The surface of coatomer subunit epsilon addressed here is mostly helical and mixes acidic, basic and nonpolar side chains. A nanobody binding there has to replace the water around charged groups with suitable partners while fitting against the helices and adjoining loops.

Target sequence: MAASGDVDELFEIRNSFYIGNYQLCINEAQKLHPSSRELAIEKDVYMYRAYTAQGKHRVVLDEVSSSSPSEVQPVRMLADYQQNPSKRDSILKLIEKKLNSSASQRL

Starting nanobody: QVQLQESGGGLVQPGGSLRLSCAASGDISSIIRMGWYRQSPGKQRELVATITRSGEKIHVYSVKGRFTISRENAKNAWYLQMNSLKPEDTGVYYCHAKLRDVGYSWGQGTQVTVSS

The predicted pose of the binder on its target:
């Protein structure tokens, strides 16, 4: 939430993101022209997190480069990680081995 | 900085077609999303369609199936193909660029009039 006396320009974007309405988050982010560079960067972080949550990793990977603000770089790393099946498969196999399920040997 | 120039507007009968063009100059590599917006008399400017750098397209419901946004990389140009035009599509159409470093650029607009 913005400091006392400030308008929270990102309220709709934050709210839609955290309730899981990722498409609304993206649509609102496309409409907004924030009043500061810092707010514009934060808006983009939410937008790319929402694209990542929708599985649209290529949007993030294509739009974020090493010249993009440092704040969006972790989101790019997450999108890259989620798109790489070998990394995900290794983690899932470890989790599966730790779960001594009576019914399941693998998923 | 990025400059946008629209063209292709005009007068057309209902059911007709127009193709709007948007030519970009300046720091083209900074453009991460292009969009078309329109403004009807007495109304606020509204989104029509967007295309991301990766090629993902979004069209608003009222134009889905009739309008198509596209890009021609070799010419740094974006297009809005408008088919099956209706009188309610009348308005000034603006090209809009979202820039990687949190900036925006707007074109000057091009008039589209759909009248019987």

All structures and outcomes are model predictions, and experiments could show different effects. Numbering is sequential along each chain rather than by an antibody scheme. Each round mutates the best design so far, beginning with a nanobody that the model cannot place reliably on the target.

Round 1 introduces R33Y/T50K, and with these installed the binder is predicted to be inferior. The mutations remove a positive charge from CDR1 and add one to CDR2. Neither design has a reliable pose, so contacts cannot explain the decline.

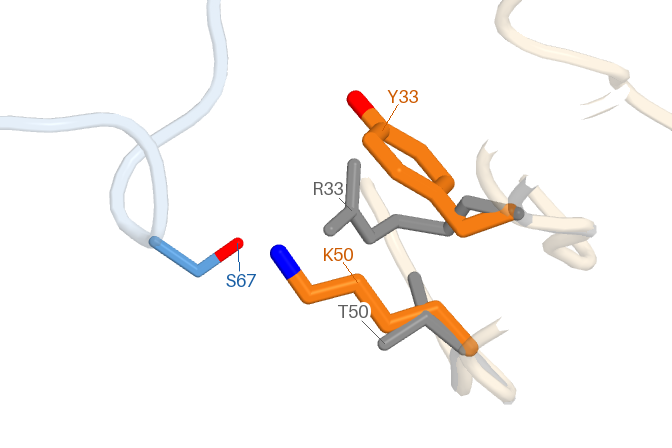
R33Y/T50K near target S67, with the old binder laid onto the new pose; in close-ups, old side chains are gray, new ones orange and target residues blue. Dashes in these pictures mark polar contacts in a single prediction; the discussion ignores those that don't recur across predictions.

Round 2 tests T50K/D101N, which is predicted to bind about as well as the starting design. The CDR2 lysine now accompanies the loss of a negative charge in CDR3. The placement remains uncertain, and the starting design is retained.

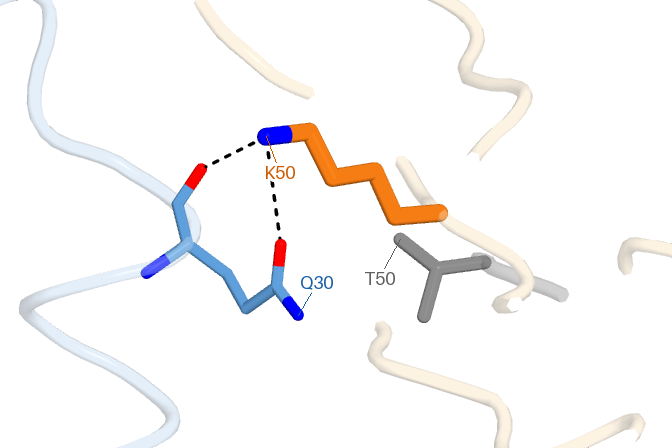
T50K with target Q30.

In round 3, R100K is predicted to be roughly neutral for binding. This CDR3 exchange preserves a long, positive side chain and again yields no dependable pose. It is not kept.

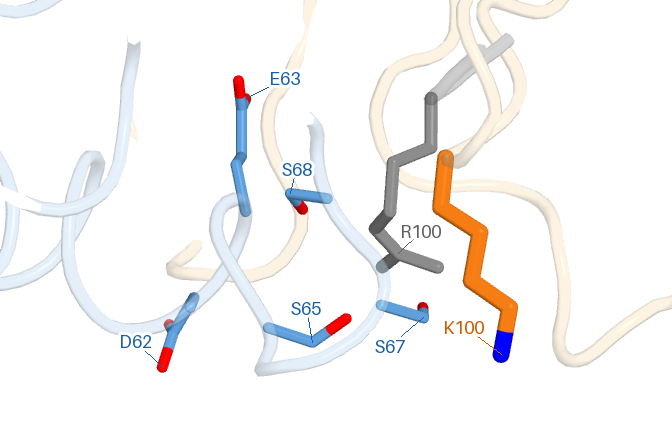
R100K with target D62, E63, S65, S67 and S68.

Round 4 introduces T50V/R100G, and the modelled grip on the target is tighter than before. A credible pose emerges, with binder V50 against target Q30 and binder G100 making no persistent contact. Valine may suit the methylene groups of Q30, and glycine may relieve crowding in CDR3, but their effects are not separated. This becomes the best design so far.

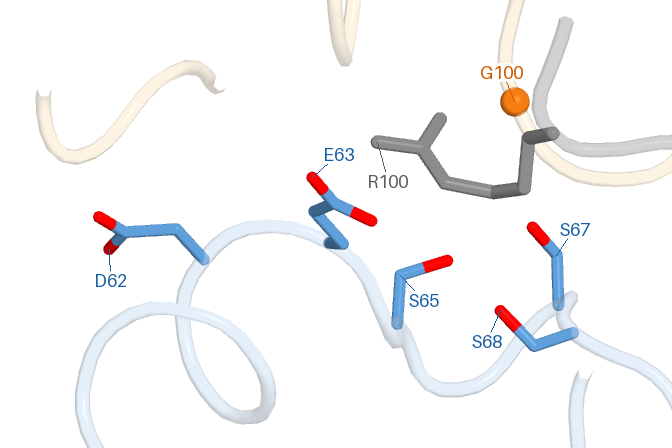
R100G with target D62, E63, S65, S67 and S68.

The round 5 variant, T52L, is predicted to bind much more weakly. Binder T52 in CDR2 rests against target V59, and with leucine the pose becomes unreliable. Although leucine could complement valine chemically, there may be too little room for it. T52 stays.

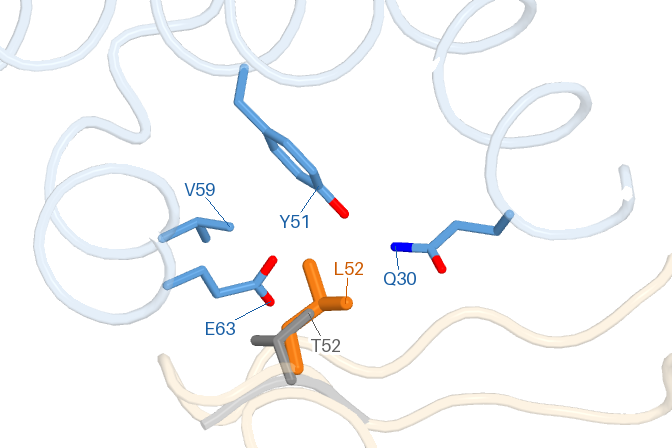
T52L laid onto the earlier pose, with target Q30, Y51, V59 and E63.

In round 6, E56R/D101V renders the binder far less potent in the model. Binder E56 forms a salt bridge with target K56 and touches V59, while binder D101 hydrogen-bonds to target S68. Charge reversal opposite a lysine and removal of a hydrogen-bonding side chain could each explain why the variant has no settled pose. Both are discarded.

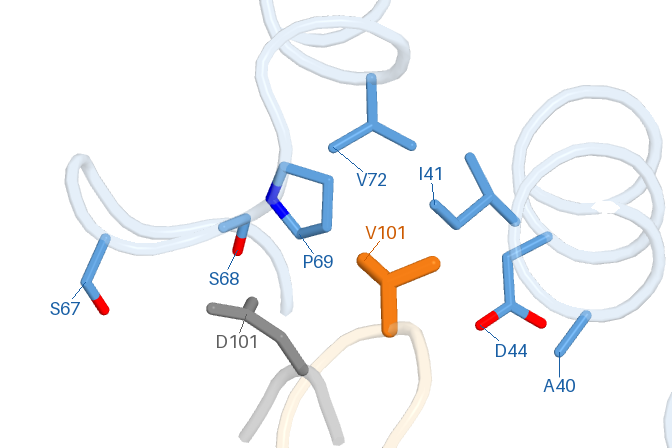
D101V with target A40, I41, D44, S67, S68, P69 and V72.

With R33Y/R53Y installed in round 7, the binder is expected to be far inferior. Binder R33 hydrogen-bonds to target Q30 and forms a salt bridge with E63, and binder R53 in CDR2 lies against target D62. Two neutral rings replace cations beside this acidic patch, a plausible reason for the loss of a defined pose. The pair is dropped.

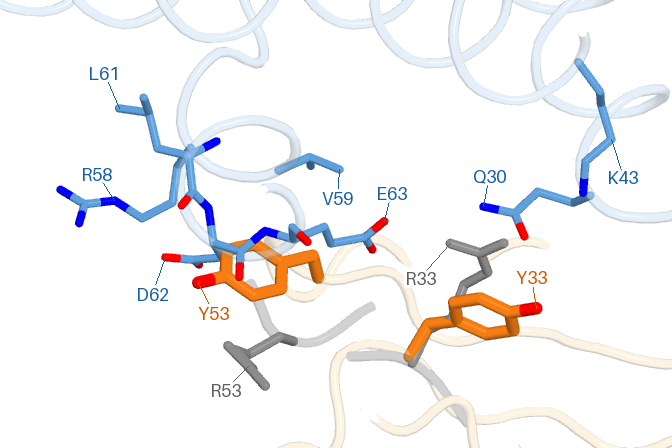
R33Y/R53Y laid onto the earlier pose, with target Q30, K43, R58, V59, L61, D62 and E63.

Round 8 tests R33K/E56G, probably a much weaker binder than the best design so far, and not retained. Lysine keeps the charge of binder R33 but lacks the branched group that can engage target Q30 and E63 together. Glycine cannot pair with target K56. Either change could account for the uncertain placement.

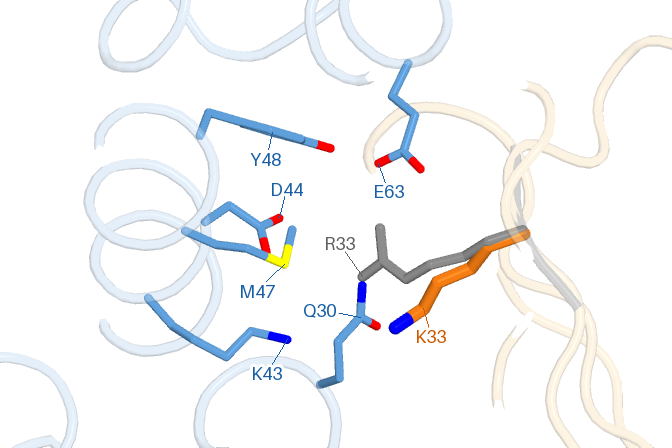
R33K laid onto the earlier pose, with target Q30, K43, D44, M47, Y48 and E63.

In round 9, I32G/R33Y is predicted to be strongly unfavorable for binding. Binder I32 lies against target E63, so these adjacent CDR1 mutations remove both a nonpolar contact and a salt bridge to the same glutamate. No reliable pose remains, and the pair is set aside.

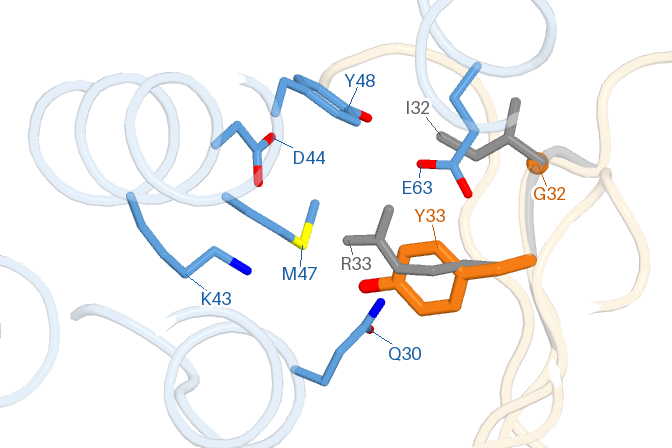
I32G/R33Y laid onto the earlier pose, with target Q30, K43, D44, M47, Y48 and E63.

Round 10 introduces S54K, whose predicted grip is far looser than before. Binder S54 in CDR2 sits against target R58. Lysine would bring bulk and like charge toward that arginine, which may be why the pose dissolves. Serine stays.

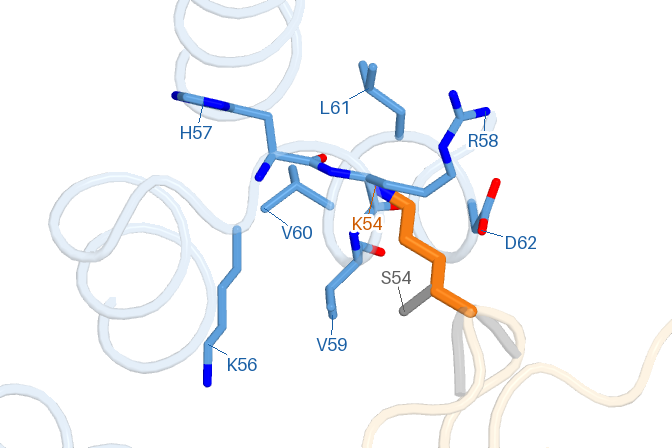
S54K laid onto the earlier pose, with target K56, H57, R58, V59, V60, L61 and D62.

The round 11 variant, R53S, binds more strongly in the model. The arginine's contact with target D62 gives way to a backbone hydrogen bond with E63, and the pose shifts. Binder R33 gains contacts with target M47 and Y51, including a hydrogen bond to Y51, while binder E56 leaves target V59. The smaller residue appears to allow better seating, even at the cost of a positive charge near acidic groups. R53S is carried forward.

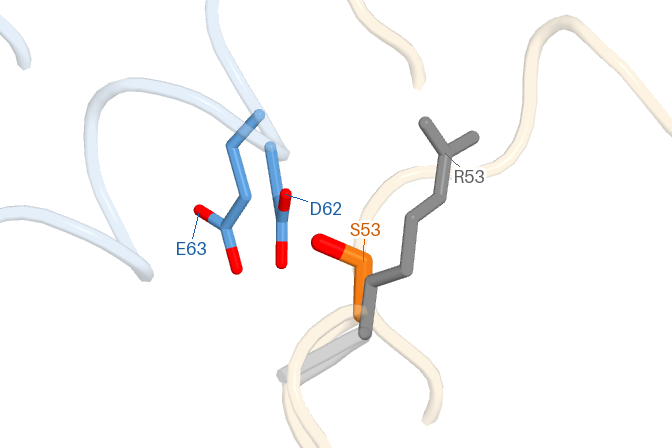
R53S with target D62 and E63.

In round 12, S54G renders the binder far less potent by prediction. Removing the serine that touches target R58 leaves no trustworthy pose. Since lysine also fares badly here, the position may need a small side chain that still supports the loop's shape. S54 is retained.

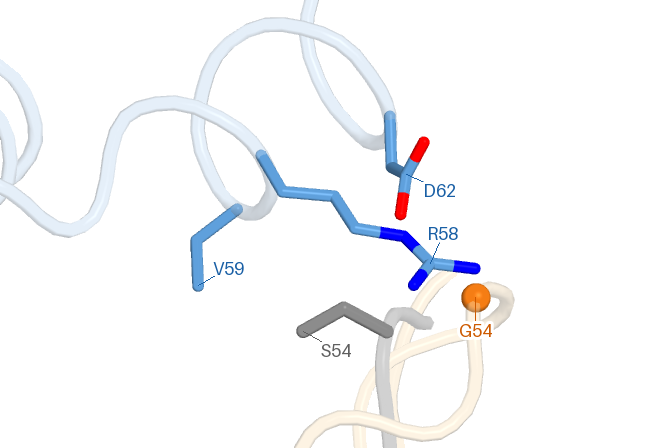
S54G with target R58, V59 and D62.

With M34K/V102L installed in round 13, the binder is predicted to be superior. Binder position 34 in CDR1 makes no lasting contact as either residue. In CDR3, V102 touches target R37, A40 and I41, whereas L102 reaches D44, Y48, P69 and V72. Binder V50 loses target Q30, and binder H96 loses its hydrogen bond to target H33. Leucine's reach into a largely nonpolar patch is the likelier source of the gain, though it is not tested alone. Both mutations are kept.

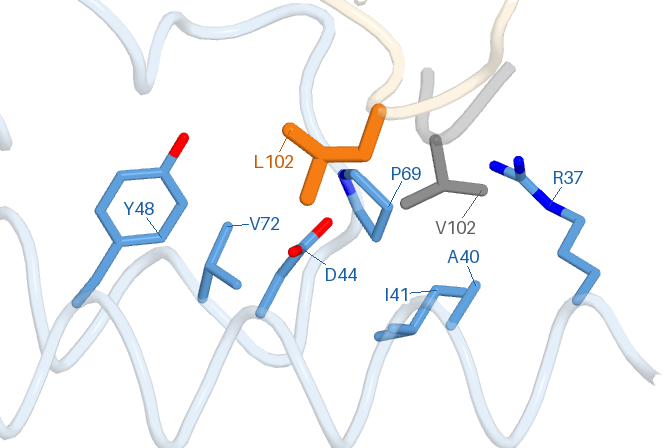
V102L with target R37, A40, I41, D44, Y48, P69 and V72.

Round 14 tests S53G/S54T, probably a weaker binder than the best design so far. Glycine preserves the backbone hydrogen bond to target E63 but loses the side-chain hydrogen bond and packing that binder S53 now provides. T54 meets target R58, V59 and D62, whereas S54 only grazes the last two. The added contact may fail to offset the lost hydroxyl, or threonine may itself crowd the loop. Both serines stay.

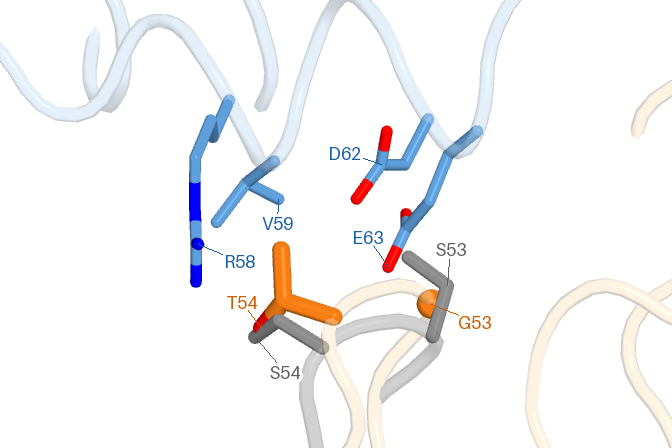
S53G/S54T with target R58, V59, D62 and E63.

In round 15, R33S/T52Y is predicted to be highly unfavorable. Serine is too short to reproduce the contacts of binder R33 with target M47, Y51 and E63. Binder T52 now only brushes target Y51 and E63, but tyrosine, like leucine earlier, may be too large there. The variant has no clear placement and is discarded.

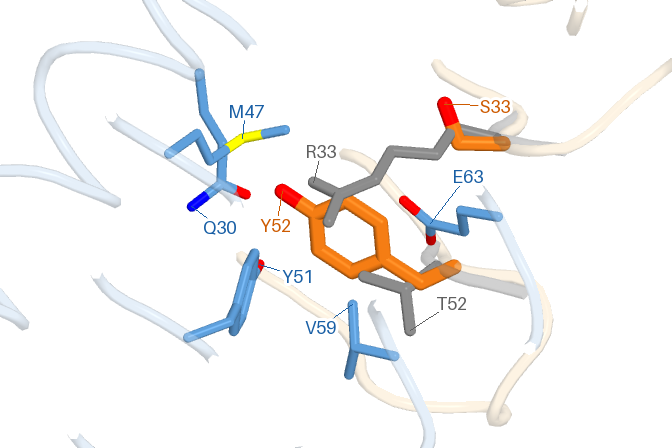
R33S/T52Y laid onto the earlier pose, with target Q30, M47, Y51, V59 and E63.

Round 16 introduces K98V/G100P in CDR3, and the computed grip is much looser. Valine removes the binder's salt bridge to target D44, along with a close approach to the like-charged K43. Proline, which has no backbone NH, loses the glycine's hydrogen bond to target S68 and only skims S65 and S67. Binder R33 trades target M47 and Y51 for a hydrogen bond to Y48, while binder D101 gains a salt bridge to target R37, which binder L102 also contacts. The new interactions apparently do not compensate, and neither mutation is kept.

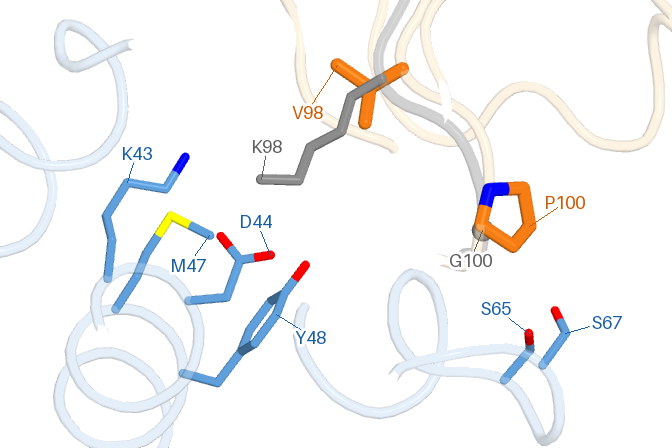
K98V/G100P with target K43, D44, M47, Y48, S65 and S67.

The round 17 variant, G103A, is predicted to bind more weakly and is not retained. Both residues at this CDR3 position make only marginal contact with target R37, and binder V50 regains target Q30. These contacts do not explain the decline.

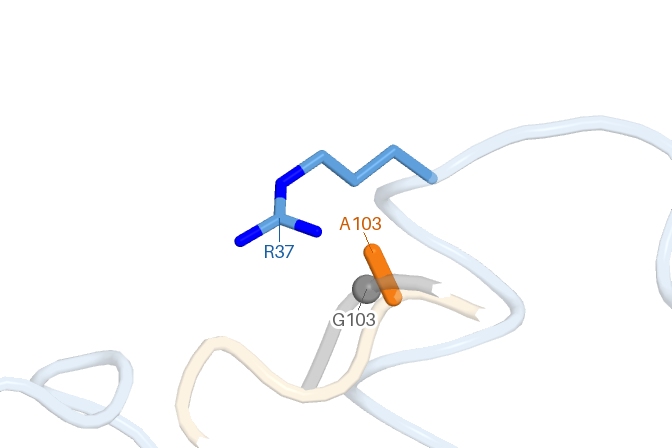
G103A with target R37.

In round 18, H96S/G103S renders the binder far more potent in the model. Binder position 96 in CDR3 has no steady target contact before or after, and S103 still only grazes target R37. The new interaction is a hydrogen bond from binder framework Y37 to target H33. A smaller residue at 96 may make room for it, or S103 may influence the loop in a way alanine does not, but neither serine is tested alone. Both are kept.

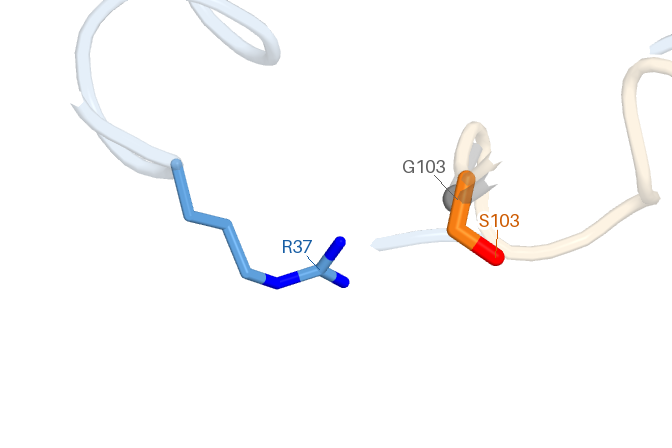
G103S with target R37.

The best design overall carries M34K/T50V/R53S/H96S/R100G/V102L/G103S. It has a confidently modelled interface and is predicted to bind far better than the starting nanobody.

Final sequence: QVQLQESGGGLVQPGGSLRLSCAASGDISSIIRKGWYRQSPGKQRELVAVITSSGEKIHVYSVKGRFTISRENAKNAWYLQMNSLKPEDTGVYYCSAKLGDLSYSWGQGTQVTVSS

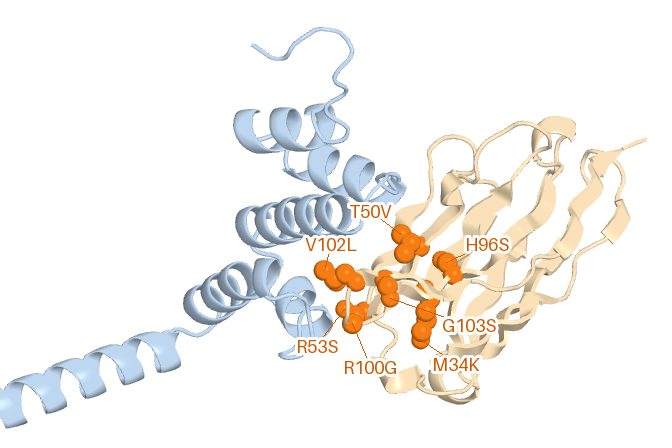
The final complex, with the target in pale blue, the binder in pale orange and side chains that differ from the start as orange spheres.

The predictions favor a binder that surrounds target E63 with nonpolar I32, a small hydrogen-bonding serine at 53 and arginine at 33, which also engages target Q30, M47 and Y51. They favor complementary charges elsewhere, with binder E56 opposite target K56 and binder K98 opposite target D44. In CDR3, the backbones of G100 and D101 hydrogen-bond to target S68 and R37, respectively, and leucine at 102 lies against target D44 and P69. The binder's aromatic Y37, Y104 and W106 gather around target H33, while its L47 covers target Q30 and K31. The most favored design also has serines at 96 and 103, although their roles are unresolved.

The predictions argue against bulky residues at binder position 52, lysine or glycine at 54, a return to arginine at 53, and alanine at 103. They also disfavor replacing binder R33, E56 or K98, or placing proline at 100, though each of those changes appears only alongside a second mutation.